# Side-chain preferences of a minibinder against a bacterial TfoX N-terminal domain

A phenylalanine on a target loop, contacted by residues from two binder helices, is the landmark of this site on a bacterial TfoX N-terminal domain-containing protein. The binder is a 90-residue minibinder. All structures and binding effects described here are computed, not measured.

Target sequence: MTVTATYRAFVLEHLTRALPDIRARDMFGGVGIYCGTTFFALIGNDVLYFKVDERTRHHYEAKGMGPFRPFGEGGEVMQYYEVPAEVIEEQDALRLWADDAVAVGRRAKQRKVKRAS

Starting binder: HLTPEEKKLEKLQIRMLVEAFREVKELLKKEPGKAGDVLREHVKELKKVNATLSMLKNYLFVVIKAMADEGFGEGEVEAGLEVIKNIIAE

The predicted pose of the binder on its target:
Amino acid sequence: MTVTATYRAFVLEHLTRALPDIRARDMFGGVGIYCGTTFFALIGNDVLYFKVDERTRHHYEAKGMGPFRPFGEGGEVMQYYEVPAEVIEEQDALRLWADDAVAVGRRAKQRKVKRAS
Amino acid sequence: HLTPEEKKLEKLQIRMLVEAFREVKELLKKEPGKAGDVLREHVKELKKVNATLSMLKNYLFVVIKAMADEGFGEGEVEAGLEVIKNIIAE
């Protein structure tokens, strides 16, 4: 899995205009993307993916977008779906889609703190 | 274009990747301190079945993604990346 410097720069330029606190981390040829402390997006093979759940997935499917498949067609499907190019390039749309992905990430990140109660 | 034998090996490698990731994902939730040793063993096992460097990197990328999803701090994620780089480089 690889990400070109040109595509990485393009994605991050658009995301930083749309949301505060965008940070990227290079991870073994892929790129992980945070908003604040929330991991909500990734880049693999010059494709941007946003985190989805059962509430948001249909917007991606309606655009014909598919899931991230790190192990190929026979492997695990991750809950990250391709962001349409027209969304990436339109700042208001990108902000709305990214806000939804960050909200998904925040809900998934919340965990019960085991308590002696 | 893969031969039938190469397709069979790839299917085994993918199954091992999926099972290895599921194990580590559970460890990250329940016993994260054991994840490093388990990852090292997973990489050794995958190498024994001739997993490519690309497959290993993809596996380790999704492990790092899972750490981030579980809310590990950036310092912990960075330390994990360094451990894994050393495992791959051996």
């Amino acid at each position: 899995m690889t990400v070109t410097a040109t595509y990485r720069a393009f994605v991050l330029e658009h995301l930083t205009r749309a949301l505060p606190d965008i940070r990227a981390r290079d991870m073994f040829g892929g790129v992980g993307i945070y908003c604040g402390t929330t991991f909500f997006a990734l880049i693999g093979n010059d494709v941007l993916y946003f985190k989805v759940d059962e509430r948001t997935r249909h917007h991606y499917e309606a655009k014909g977008m598919g899931p991230f498949r790190p192990f190929g067609e026979g492997g695990e499907v991750m809950q990250y779906y391709e962001v349409p190019a027209e969304v990436i390039e339109e700042q208001d749309a990108l902000r709305l889609w990214a806000d939804d992905a960050v909200a998904v990430g925040r809900r998934a990140k919340q965990r019960k703190v085991k308590r002696a109660s | 274009h893969l031969t039938p034998e190469e397709k069979k090996l790839e299917k085994l490698q993918i199954r091992m990747l999926v099972e290895a990731f599921r194990e580590v994902k559970e460890l990250l939730k329940k016993e994260p301190g054991k994840a490093g040793d388990v990852l090292r063993e997973h990489v050794k096992e995958l190498k024994k079945v001739n997993a490519t460097l690309s497959m290993l990197k993809n596996y380790l990328f999704v492990v790092i993604k899972a750490m981030a999803d579980e809310g590990f701090g950036e310092g912990e994620v960075e330390a994990g990346l360094e451990v894994i780089k050393n495992i791959i480089a051996e």

Binder helices 3 and 4 share that residue, target Phe28, while helix 1 lies against the target loop containing Phe71 and Met78. Each variant mutates the parent, meaning the best binder so far, and its mutations carry forward only where stated.

## 1. V62Y

Binder Val62, in helix 3, rests against target Pro70, Phe71 and Met78. With tyrosine, the modelled interaction gets much weaker. No reliable pose emerges, but the large ring probably cannot fit beneath this loop.

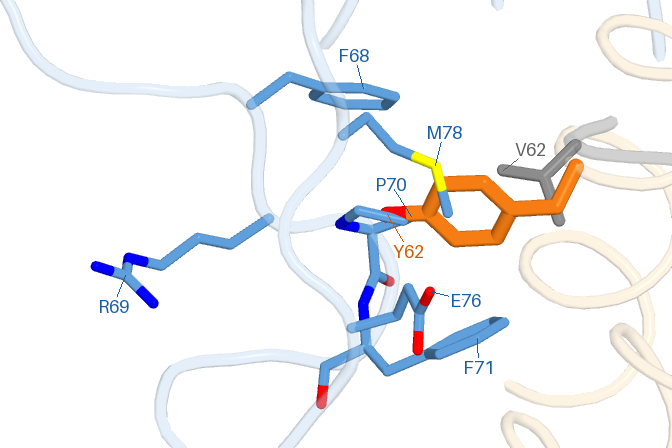
V62Y laid onto the parent's pose near target Pro70, Phe71 and Met78, with the old side chain gray, the new one orange and target residues blue. In every panel, a dashed line is a polar contact in that particular model; the discussion ignores those that don't recur across predictions.

## 2. F21L

From helix 1, binder Phe21 contacts target Phe71 and Met78. Leucine is predicted to be severely damaging. The variant cannot be placed with confidence; leucine, though hydrophobic, may lack the ring's reach and flat surface.

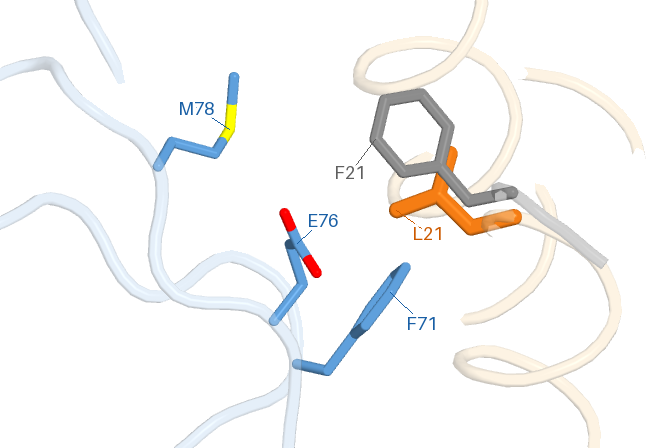
F21L beside target Phe71, Glu76 and Met78.

## 3. E74Y

Binder Glu74, in helix 4, forms salt bridges with target Arg23 and Arg25. Tyrosine weakens the modelled interaction. Its contacts are uncertain, so the cost could reflect the ring's bulk, the lost charge or both.

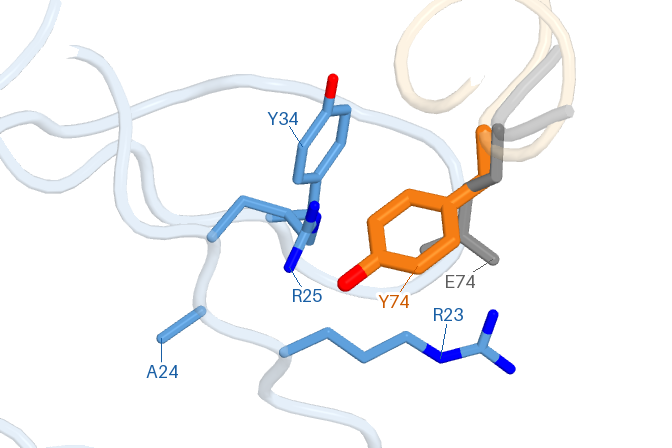
E74Y near target Arg23, Arg25 and Tyr34.

## 4. K65I

Binder Lys65, in helix 3, lies among target Phe39, Met78 and Tyr80. The modelled interaction gets much stronger with isoleucine, and this variant becomes the parent.

Ile65 keeps those neighbours and adds target Leu42, while binder Phe61 gains contact with target Val31. A branched hydrocarbon likely suits this largely nonpolar patch because it fills space without the cost of burying a charge.

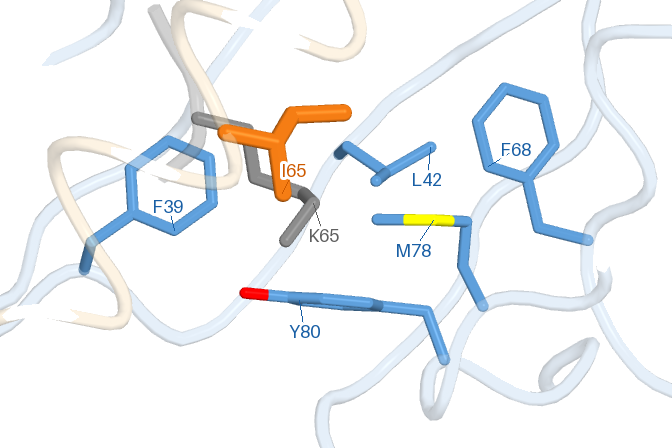
K65I among target Phe39, Leu42, Phe68, Met78 and Tyr80.

## 5. I65T

Threonine replaces the binder's new Ile65, which touches target Phe39, Leu42, Met78 and Tyr80. The mutation is predicted to be damaging. Thr65 no longer reaches Leu42. Both side chains are branched, so size and hydrophobicity seem to matter more than branching alone.

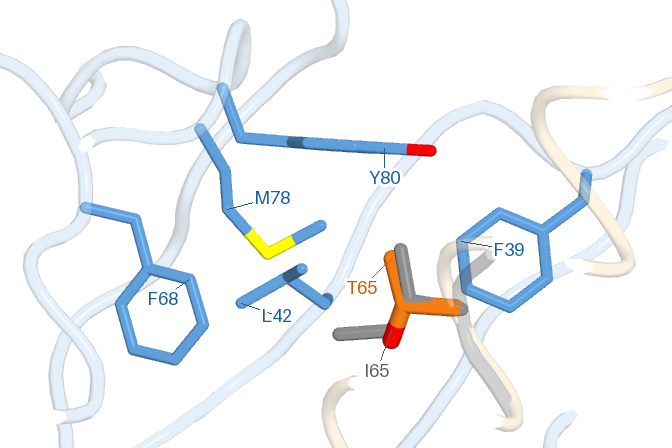
I65T among target Phe39, Leu42, Phe68, Met78 and Tyr80.

## 6. K25G

Binder Lys25, in helix 1, makes a salt bridge with target Glu76. With glycine, the modelled interaction gets weaker. The position loses steady contact with the target, and glycine's flexibility may also destabilize the helix.

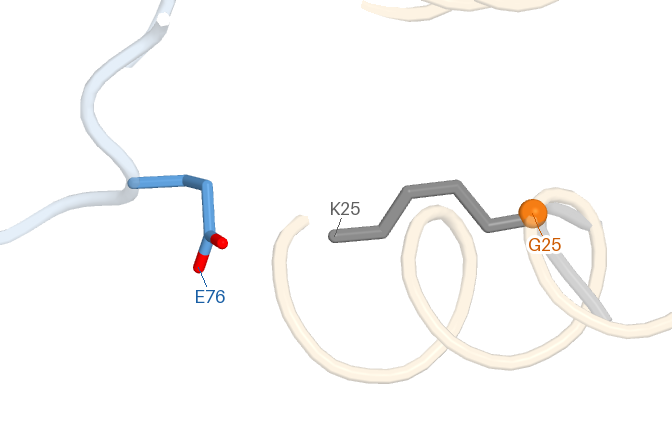
K25G opposite target Glu76.

## 7. I14L

Binder Ile14, in helix 1, only grazes target Phe71, Glu73, Gly74 and Gly75. Leucine is predicted to be tolerated, and the parent stays. Both Leu14 and binder Val18 now meet Phe71, suggesting that extra contact at this edge adds little.

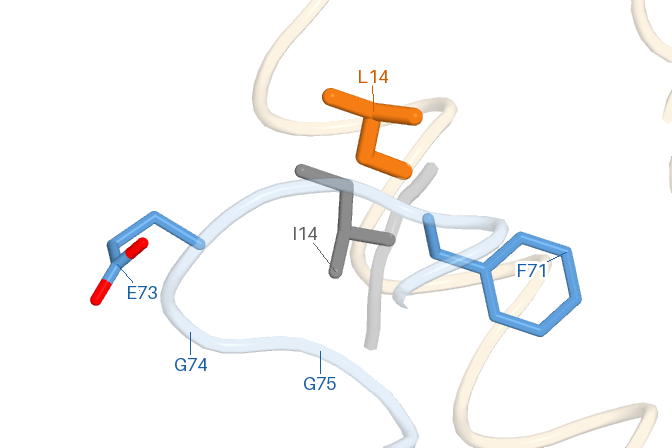
I14L beside target Phe71, Glu73, Gly74 and Gly75.

## 8. F61K

Binder Phe61, in helix 3, occupies a pocket formed by target Met1, Met27, Gly30, Val31, Leu42 and Phe68. Lysine gives a weaker modelled interaction. It hydrogen-bonds to the Met1 backbone and touches target Met1 and Phe28, but leaves the rest of the pocket, presumably because its charge is poorly suited to nonpolar surroundings.

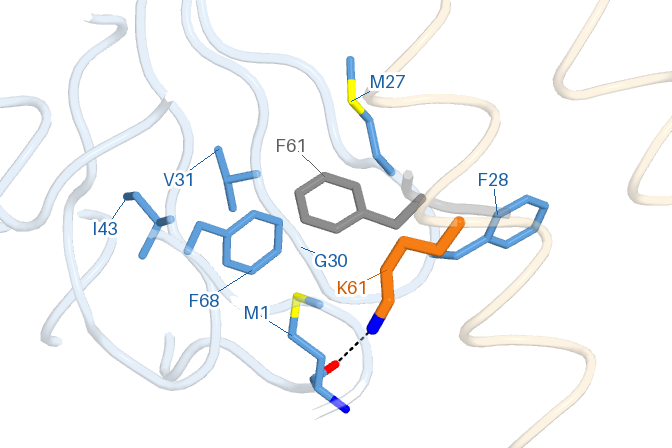
F61K with target Met1, Met27, Phe28, Val31 and Phe68.

## 9. F61Y

This mutation adds a hydroxyl to binder Phe61 within the same pocket. The change is predicted to be damaging. Tyr61 keeps most ring contacts and hydrogen-bonds to the backbone of target Val31 and Ile43, but loses packing against Val31 and Leu42. The new bonds may not repay the cost of stripping water from the hydroxyl and making room for it.

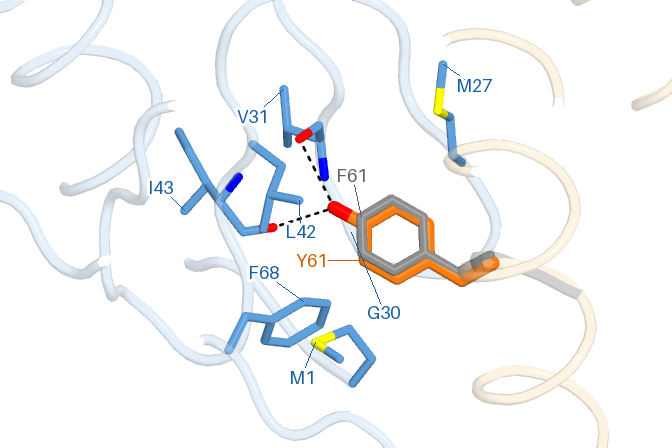
F61Y with target Met27, Val31, Leu42, Ile43 and Phe68.

## 10. D69G

Binder Asp69, in helix 3, forms a salt bridge with target Lys51 and a hydrogen bond with target Tyr80. The modelled interaction weakens with glycine. Only a backbone hydrogen bond to Lys51 takes their place, which suggests that the carboxylate is useful here.

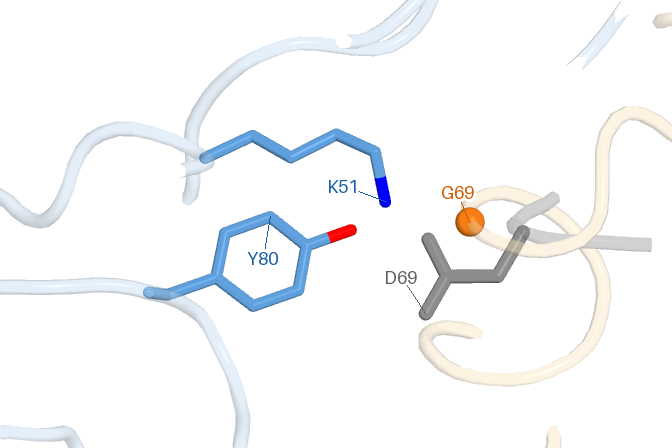
D69G near target Lys51 and Tyr80.

## 11. F21Y+A68K

In the parent, binder Phe21 touches target Glu76 and Met78, and binder Ala68, in helix 3, touches target Phe39. Together the mutations make the modelled interaction much weaker.

Tyr21 trades Met78 for target Phe71, Lys68 adds a hydrogen bond to target Tyr34, and binder Glu74 loses its salt bridge with target Arg25. Both mutations put polar groups beside hydrophobic residues, and either could be responsible.

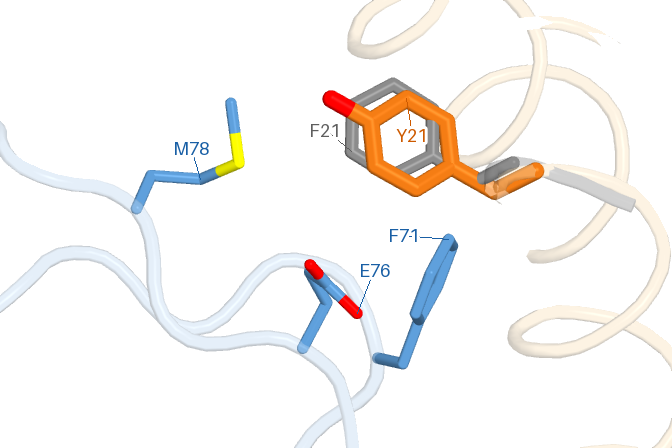
F21Y beside target Phe71, Glu76 and Met78.

## 12. N58D+E74I

Binder Asn58, in helix 3, hydrogen-bonds to the backbone of target Met1 and Pro70. Binder Glu74 pairs with target Arg23 and Arg25 and touches Tyr34. The modelled interaction is essentially unchanged by the two mutations, so the parent is retained.

Asp58 keeps only the Met1 contacts, and Ile74 only Tyr34. The salt bridges at position 74 thus appear dispensable in this combination, although one mutation could be offsetting the other.

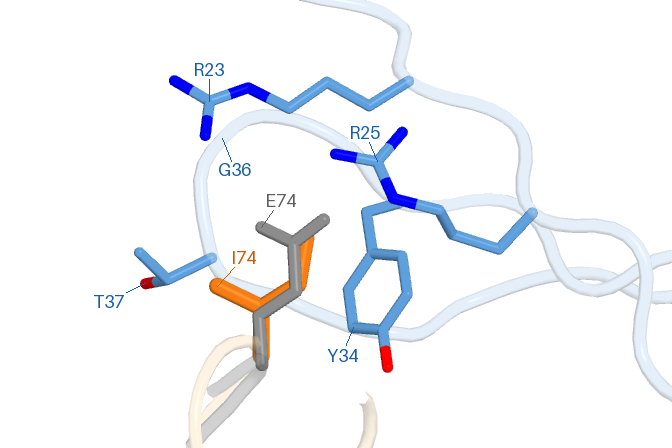
E74I near target Arg23, Arg25 and Tyr34.

## 13. K57I

Binder Lys57, in helix 3, lies against target Phe28. Isoleucine here is predicted to be damaging. It still touches Phe28, while binder Ser54 loses a hydrogen bond to target Met1 and binder Phe61 loses target Val31. The contacts at position 57 itself do not explain the result.

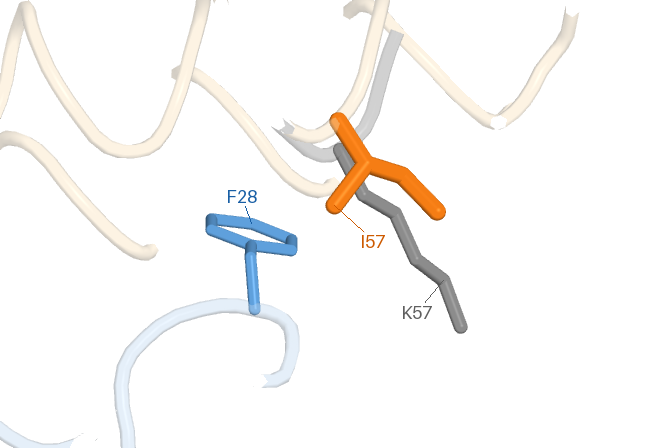
K57I beside target Phe28.

## 14. D69E

Glutamate lengthens binder Asp69, the partner of target Lys51 and Tyr80, by one carbon. It is predicted to be tolerated and is not carried forward. Glu69 keeps both partners and adds a backbone hydrogen bond with target Lys112, while binder Ile65 loses target Leu42 and Met78. Either acid seems able to serve.

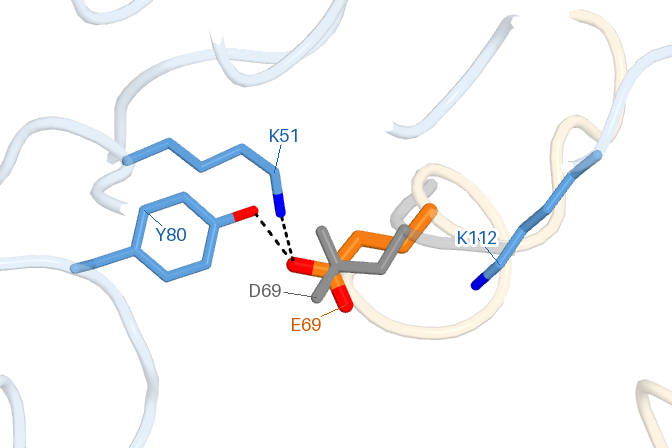
D69E with target Lys51, Tyr80 and Lys112.

## 15. V62A+L81M

Binder Val62 contacts target Pro70 and Phe71, and binder Leu81, in helix 4, contacts target Met27 and Phe28. The pair is predicted to be advantageous, and both mutations join K65I in the parent.

Each new side chain keeps the same partners, while binder Val18 gains target Phe71 and binder Ile65 gains target Phe68. A smaller alanine or a more flexible methionine may let the helices settle, but their effects cannot be separated.

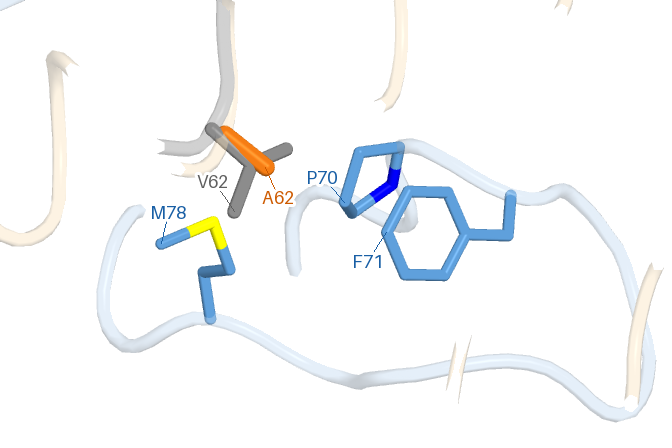
V62A beside target Pro70, Phe71 and Met78.

## 16. L60A

Binder Leu60, in helix 3, is among the side chains around target Phe28. With alanine the modelled interaction gets stronger, and the mutation is kept. Ala60 still touches Phe28. Binder Val18 and Arg22 gain packing against target Glu76, though binder Ser54 loses its bond to target Met1. Less bulk near Phe28 may ease the fit across the interface.

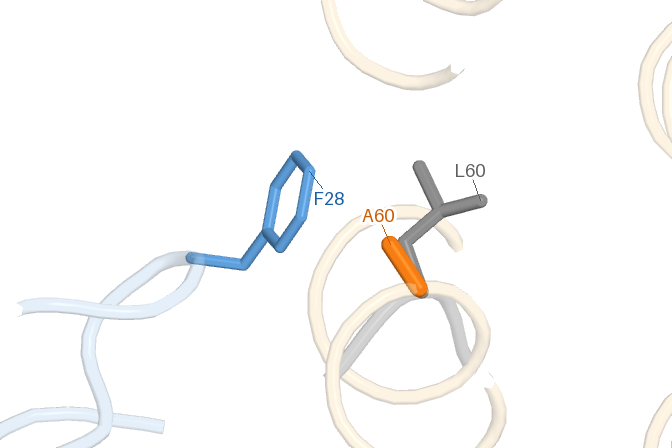
L60A beside target Phe28.

## What the predictions favor

The best design overall carries L60A+V62A+K65I+L81M. Its interface is confidently predicted, and its modelled interaction is much stronger than that of the starting binder.

Final binder: HLTPEEKKLEKLQIRMLVEAFREVKELLKKEPGKAGDVLREHVKELKKVNATLSMLKNYAFAVIIAMADEGFGEGEVEAGMEVIKNIIAE

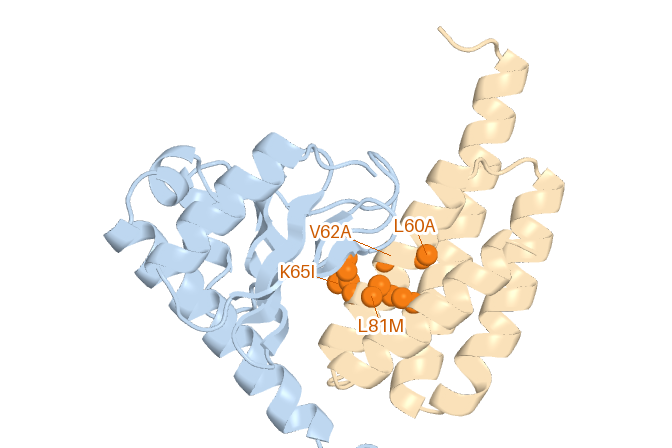
The final complex, with the target pale blue, the binder pale orange and side chains that differ from the start as orange spheres.

The predictions favor a hydrophobic centre on binder helix 3: phenylalanine at 61 in the pocket lined by target Met27, Val31 and Leu42, and isoleucine at 65 against target Phe39, Met78 and Tyr80. On helix 1, they favor phenylalanine at 21 against the target's Phe71 loop. Charge pairs flank this centre, with an acid at binder position 69 for target Lys51 and lysine at 25 for target Glu76.

Around target Phe28, the preferred binder residues are lysine at 57 and a small alanine at 60. Alanine at 62 and methionine at 81 are supported only as a pair.

The predictions argue against charged or hydroxyl-bearing side chains at binder positions 61 and 65, tyrosine at 62 or 74, leucine at 21, isoleucine at 57, glycine at 25 or 69, and the combination F21Y+A68K.